Redesigning a minibinder against a plant autophagy-related protein

The target is an autophagy-related protein from Pentapetalae: MAKTSFKLQHPLERRQAEASRIREKYPDRIPVIVEKAERSDIPDIDKKKYLVPADLTVGQFVYVVRKRIKLSAEKAIFVFINNTLPPTAALMSAIYEENKDQDGFLYMTYSGENTFGSH

The starting design is a 72-residue minibinder: EDDDDEDVEFRVEDLPELGLILVRADEGPFAAFKRGGSPDAPLLLSYDDNPESERRQRRAIRAIRRYAEAQQ

The predicted pose of the binder on its target:
Amino acid sequence: MAKTSFKLQHPLERRQAEASRIREKYPDRIPVIVEKAERSDIPDIDKKKYLVPADLTVGQFVYVVRKRIKLSAEKAIFVFINNTLPPTAALMSAIYEENKDQDGFLYMTYSGENTFGSH
Amino acid sequence: EDDDDEDVEFRVEDLPELGLILVRADEGPFAAFKRGGSPDAPLLLSYDDNPESERRQRRAIRAIRRYAEAQQ
């Protein structure tokens, strides 16, 4: 998503400073911003900022996100990083190193749809 | 201290197939712990840079410790 609420609300310098402080205070944690995909019908998340241990898998974190938005068990959720579905067995630390933003945060977008802009 | 009077209702949900133990508050999961890890090394699923968040983290740690002791 080119337009995120967090990036629109905070200039790059401030985002970089915040991520740097977080990494200094919690060096074994990953700062993650979680936001809803544009025009998805899925419920909004009430908290965007997460400190995620490096050894958590993507699948484990997605389960927590699903529970945080109170999504019913029969509804699907898809989490995207750089418009791509990450492997669920991947470690969050590996995802962070490959996909972190220039500001130092990892951005994750969730949606009720599996494909970007299709259908 | 007076923190005992803050009756934040944390509930523990053990999810062995996922390798997680969740600490839930009314708004949903507040913290998660990797199963088999130290109960004193919590996952922070949501944080704000403020003292209330740190207090909730400490209470979540206490809840998971009580759960772990009750299992053994």

All structures and outcomes described here are computed predictions, and none has been measured in an experiment.

1. P29E+S46F is predicted to bind more weakly than the starting design. Originally, the binder's P29, in its third strand, rests against target K67 and R68 and makes a backbone hydrogen bond to R68, while S46, in its fourth strand, lies against target K47 and Y50. The mutant cannot be placed reliably on the target, so its contacts are unknown. Either losing the rigid proline or adding a bulky ring could be responsible.

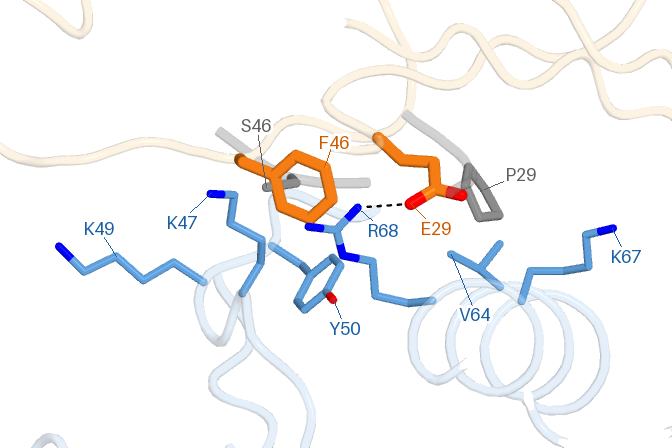
P29E and S46F near target K47, Y50, K67 and R68, with old side chains in gray, new ones in orange and target residues in blue. Each close-up shows one of several predicted models, with close polar atoms joined by dashes; the discussion ignores those that don't recur across predictions.

2. L45V+S46V, also made on the starting design, is expected to help. In the fourth strand, L45 contacts target Y50 and V64, whereas V45 contacts Y50 and R68. V46 keeps serine's contact with target K47 but not Y50, and the binder's L43 loses target L56. Valine favors an extended backbone, so the pair may steady this strand, although neither mutation can be credited alone. This becomes the best design so far, and both valines are carried forward.

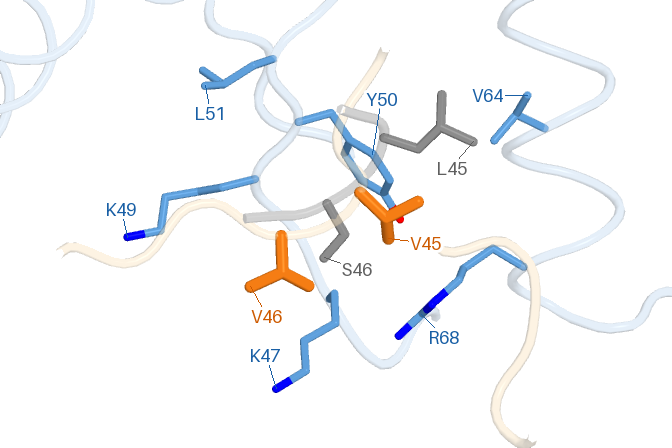
L45V and S46V with target K47, Y50, V64 and R68.

3. L20Y+E54M is predicted to be strongly deleterious. In the best design so far, L20 in the second strand sits against target Q60, and E54 in the helix forms a salt bridge with target K25. Methionine cannot supply that charge, and tyrosine may be too large for the leucine's place. With no dependable model of the new complex, both explanations remain open, and the mutations are dropped.

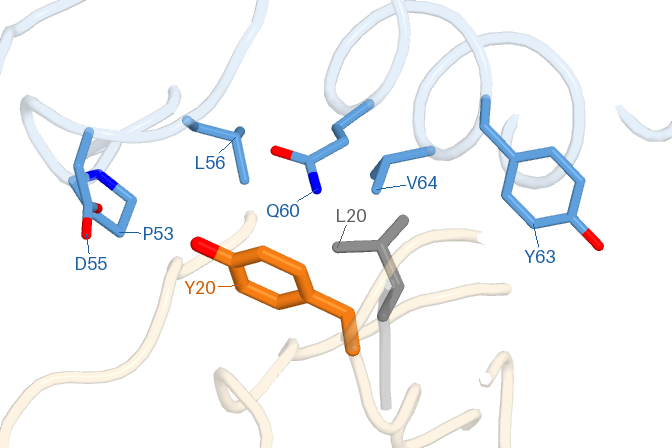
L20Y among target L56, Q60, Y63 and V64.

4. P29D+D49Q is expected to hurt badly. It removes the proline beside target K67 and R68 and neutralizes the binder's loop residue D49, which pairs with target R21. An aspartate near two positive side chains looks attractive, yet no convincing binding mode emerges. As with P29E, charge may be a poor substitute for proline's shape, though the second mutation could also account for the loss.

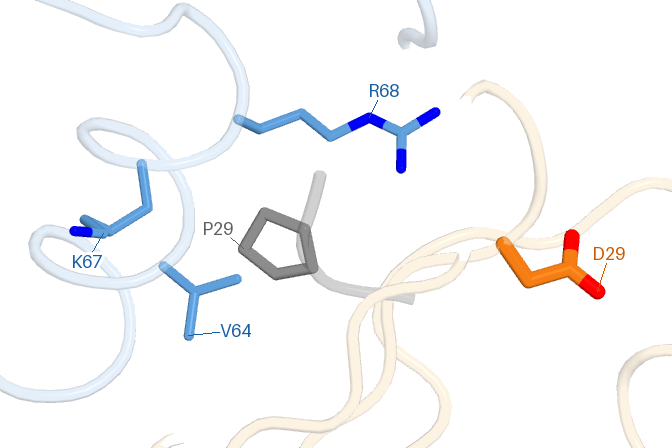
P29D, superimposed on the earlier design's pose, with target V64, K67 and R68.

5. With G19A+D26Q, the binder is predicted to bind far more weakly. Its G19, in the second strand, only grazes target Q60, and its loop residue D26 only grazes target K70. These faint contacts do not explain the result, and the mutant's position on the target is uncertain. One possibility is that the fold needs a backbone shape that glycine adopts more easily than alanine.

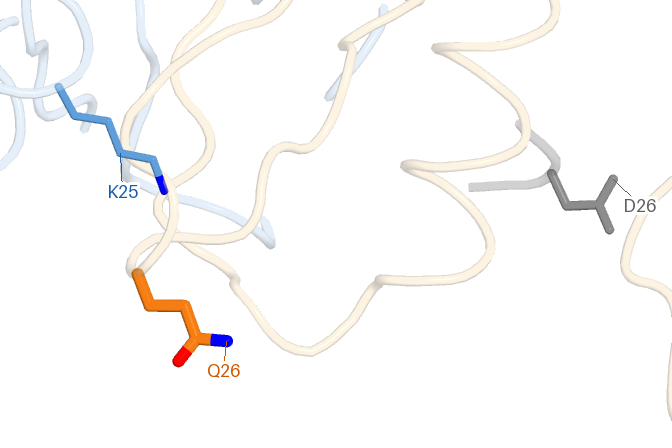
D26Q, laid onto the earlier design's pose, with target K25.

6. V45L+V46P is predicted to be deleterious. V45 lies against target Y50 and R68, but the restored leucine merely brushes K49 and Y50. Position 46 trades target K47 for Y50, and the binder's Y47 loses its contact with target Y26. Proline lacks a backbone NH and often distorts strands, which might displace its neighbors here. Both valines stay.

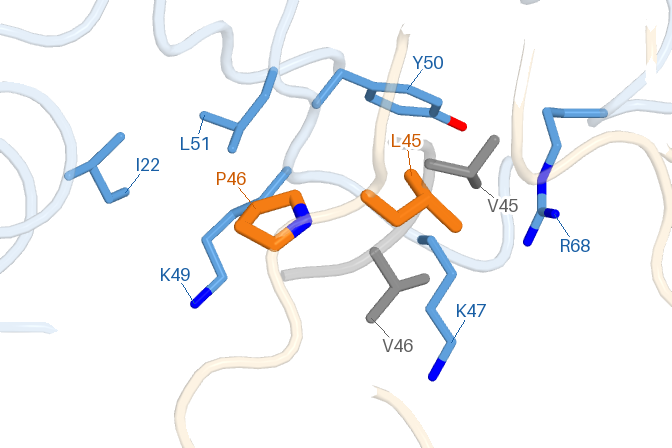
V45L and V46P near target K47, K49, Y50 and R68, with the old binder laid onto the new pose.

7. V12F+L43P is predicted to bind much more tightly. Position 12, in the first strand, has no lasting target contact before or after. In the loop leading into the fourth strand, L43 contacts target V52, P53 and F61, whereas P43 makes a backbone hydrogen bond to target R29. The binder's L44 now covers that hydrophobic patch, suggesting that the segment has slid by one residue. Elsewhere, the binder gains a salt bridge from E13 to target K67, a contact from L22 to the same lysine, and a backbone hydrogen bond from E27 to target K70. Proline may hold the loop in a suitable shape and phenylalanine may act through the fold, but their shares cannot be separated. Both are carried forward in the new best design so far.

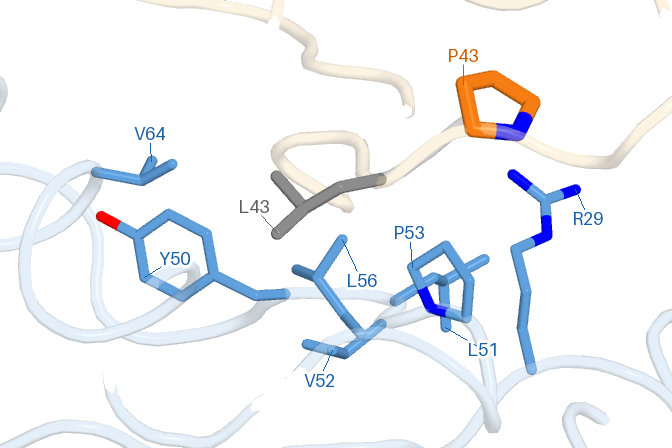
L43P with target R29, L51, V52, P53 and L56.

8. F30A+V45A is expected to hurt severely. In the best design so far, V45 touches target L51 and pairs with it backbone to backbone, as neighboring strands do in a sheet. The binder's F30, in the third strand, hardly reaches target R68. The mutant has no trustworthy placement. Alanine offers less hydrophobic surface and favors strands less, so both the fold and the pairing could suffer.

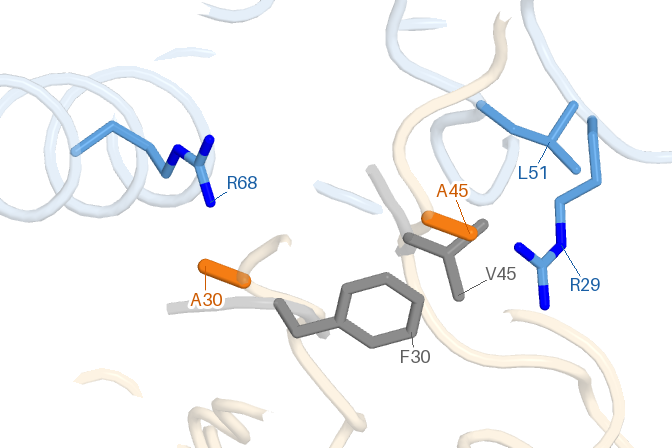
F30A and V45A with target R29, L51 and R68.

9. F30Y+D48E is predicted to be neutral. Tyrosine skims target R68 just as phenylalanine does, and the longer glutamate preserves the loop's salt bridge with target K47. The bridge from the binder's E13 to target K67 disappears without an evident net cost, suggesting that it is dispensable. These conservative mutations bring no clear gain and are not kept.

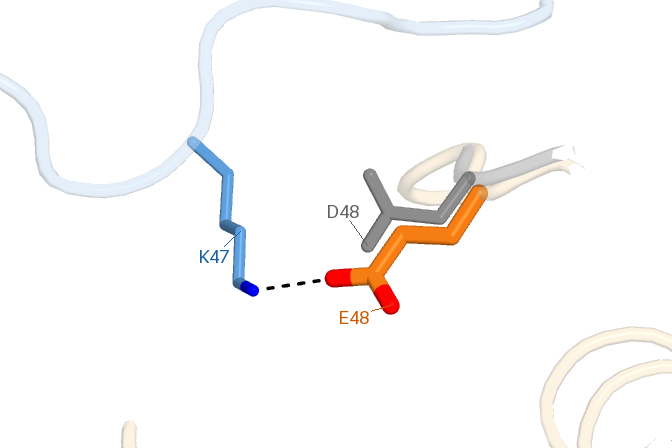
D48E beside target K47.

10. For P29Y+Y47N, the prediction is much weaker binding. The binder's Y47, just past the fourth strand, nestles among target I22, Y26, K49, Y50 and L51 and shares a backbone hydrogen bond with K49. Small, polar asparagine probably cannot fill this largely hydrophobic pocket. However, the proline facing target K67 and R68 is lost as well, and no reliable complex is available to separate the effects.

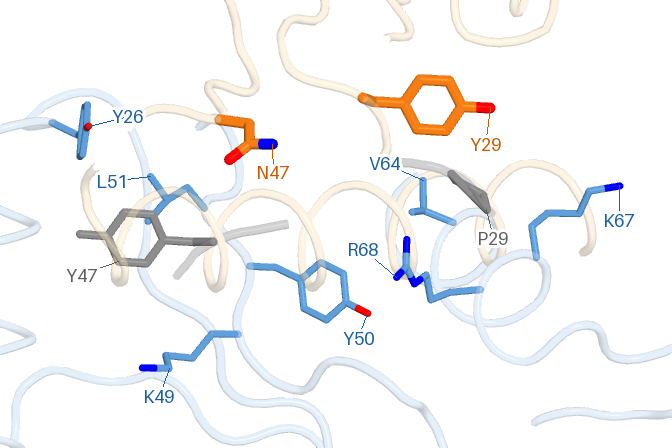
P29Y and Y47N, placed on the earlier design's pose, with target Y26, K49, L51, K67 and R68.

11. K34N+V46N is predicted to be highly deleterious. In the third strand, N34 keeps lysine's hydrogen bond to the backbone of target D55, adds another to D55 and touches L56. N46, like valine, lies against target K47 and Y50. The losses are elsewhere: the binder's E27 and P43 give up their backbone hydrogen bonds to target K70 and R29, and its L44 leaves target V64. Asparagine is a poor strand former, so the local gains may come at the expense of overall fit.

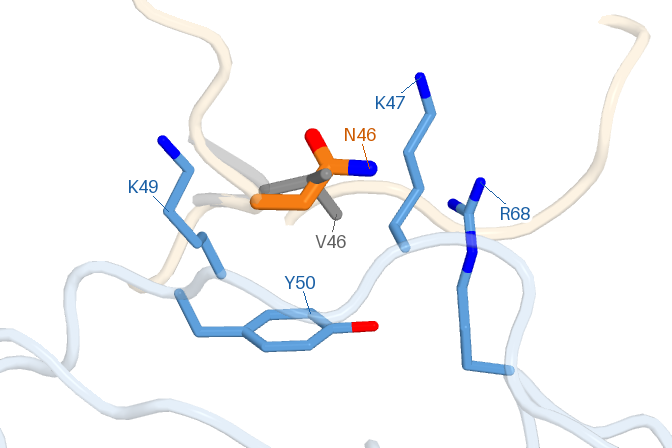
V46N with target K47, K49, Y50 and R68.

12. E13A+P42V is expected to hurt greatly. Beforehand, the binder's E13, in the first strand, pairs with target K67, and its loop residue P42 leans on target R29. The new contacts cannot be assigned with confidence. Since design 9 loses the same salt bridge without apparent harm, a loosened loop is a plausible cause, although P42V is not tested alone.

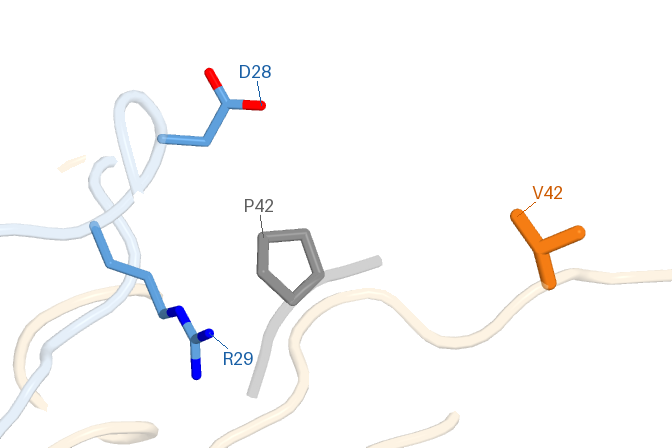
P42V, overlaid on the earlier design's pose, with target D28 and R29.

13. P29V+F30Y is predicted to bind far more weakly. V29 retains the contact with target K67 and the backbone hydrogen bond to R68, but lacks proline's close fit against that arginine. Y30 loses the faint touch on target R68, and the binder's Q57 loses its hydrogen bond to target R29. Because F30Y is tolerated in design 9, suspicion falls on replacing the proline, consistent with every other mutation tried there.

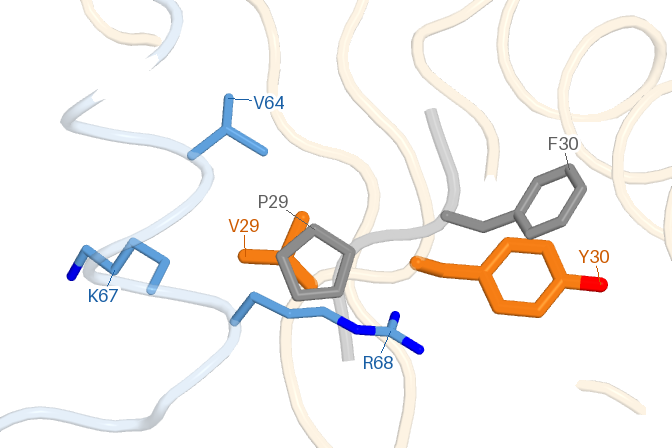
P29V and F30Y facing target V64, K67 and R68.

14. P42W+P43E is predicted to be very deleterious. Both of the binder's prolines engage target R29, P42 by resting against it and P43 through a backbone hydrogen bond. Tryptophan could in principle stack on arginine and glutamate could pair with it, but the mutant finds no well-defined position. The stiffness of consecutive prolines may matter more than those opportunities.

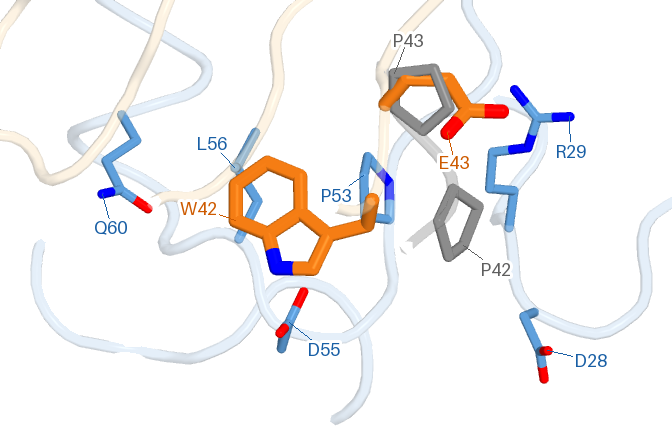
P42W and P43E, set on the earlier design's pose, with target D28, R29, P53 and D55.

15. L15N+K34S is expected to hurt substantially. In the first strand, N15 still contacts target Y63, as leucine does, and adds a hydrogen bond to it. The binder's E13, L20 and L22 also gain contacts with that tyrosine. However, the short S34 loses the bond to the backbone of target D55 and only brushes L56 and Q60. The binder's E27 and L44 lose target K70 and P53, respectively, and its R24 moves away from the like-charged target K67. The binder may be tilting toward Y63 at the cost of more useful interactions.

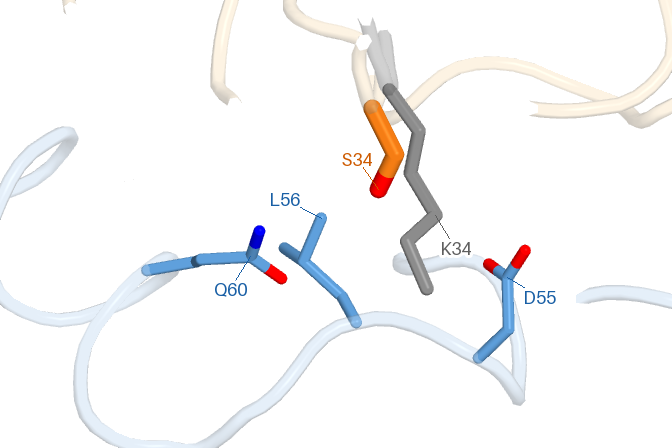
K34S near target D55, L56 and Q60.

16. L20Y+R24E is predicted to bind much more weakly. The binder's R24, in the second strand, lies close to target K67, so reversing its charge might turn repulsion into attraction. No credible complex emerges to show this. As in design 3, tyrosine replaces the leucine against target Q60, making excess bulk a shared suspect and leaving the value of R24E alone unknown.

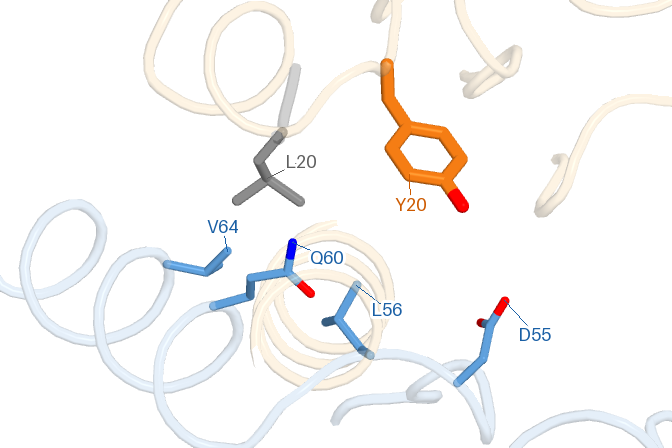
L20Y, superimposed on the earlier design's pose, with target D55, L56, Q60 and V64.

17. L18V+P43W is expected to hurt. Both loop positions keep their interactions: V18 touches target Y63 and makes a backbone hydrogen bond to Q60, and W43 retains the backbone bond to target R29. Yet the binder's L44 loses target P53 and its Q57 loses target R29, while its R24 no longer sits near target K67. A backbone bond can survive a new side chain, so proline's contribution may lie in positioning its neighbors.

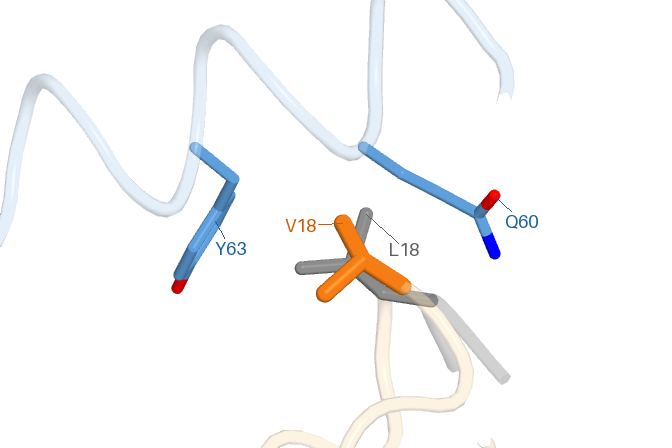
L18V with target Q60 and Y63.

18. L20G+E27F is predicted to be strongly deleterious. Glycine removes the side chain that meets target Q60 and may loosen the second strand. Phenylalanine puts a hydrophobic ring in the loop where E27 makes a backbone hydrogen bond to target K70, on a positively charged part of the target. Either could contribute, but the modelled complex is too uncertain to tell, and neither is kept.

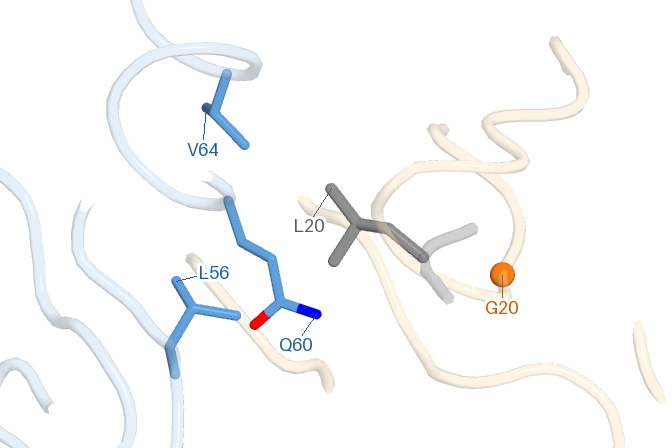
L20G beside target L56, Q60 and V64.

The best design overall is design 7, which carries V12F+L43P+L45V+S46V and is predicted to bind much more tightly than the start, with a confidently modelled interface: EDDDDEDVEFRFEDLPELGLILVRADEGPFAAFKRGGSPDAPPLVVYDDNPESERRQRRAIRAIRRYAEAQQ

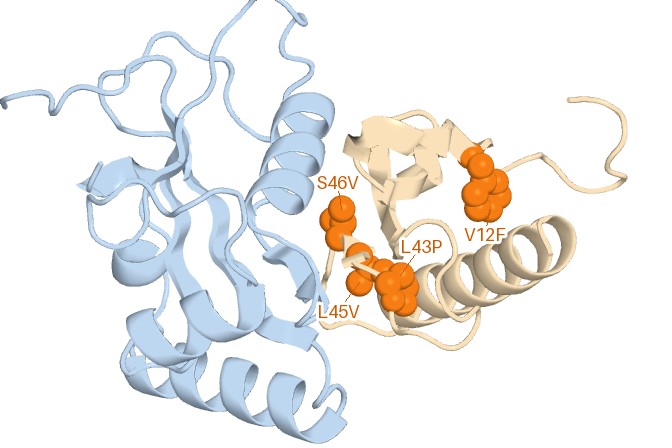
The whole final complex, with the target in pale blue, the binder in pale orange and the side chains that differ from the start as orange spheres.

The predictions favor a binder that lays a strand along target K49 to L51, with a hydrophobic anchor at each end. The binder's aromatic Y47 sits among target I22, Y26 and L51, and its aliphatic L44 covers target V52, P53, F61 and V64. Strand-forming valines suit positions 45 and 46 between them, while prolines at 42 and 43 suit the loop passing target R29.

Along the target's helix from Q60 to R68, the favored binder has leucines at 15, 18, 20 and 22 and proline at 29. Around the edges, its acidic D48, D49 and E54 meet target K47, R21 and K25, with glutamate also tolerated at 48. Its long K34 reaches the backbone of target D55, and its Q57 hydrogen bonds to target Y26 and R29.

The predictions disfavor replacing those prolines, shrinking the binder's Y47, putting tyrosine or glycine at 20, or placing poor strand formers at 45 and 46. Because the mutations come in pairs, each of these preferences is an inference. Extra hydrogen bonds or a promising charge match are not expected to help if the rest of the interface slips to accommodate them.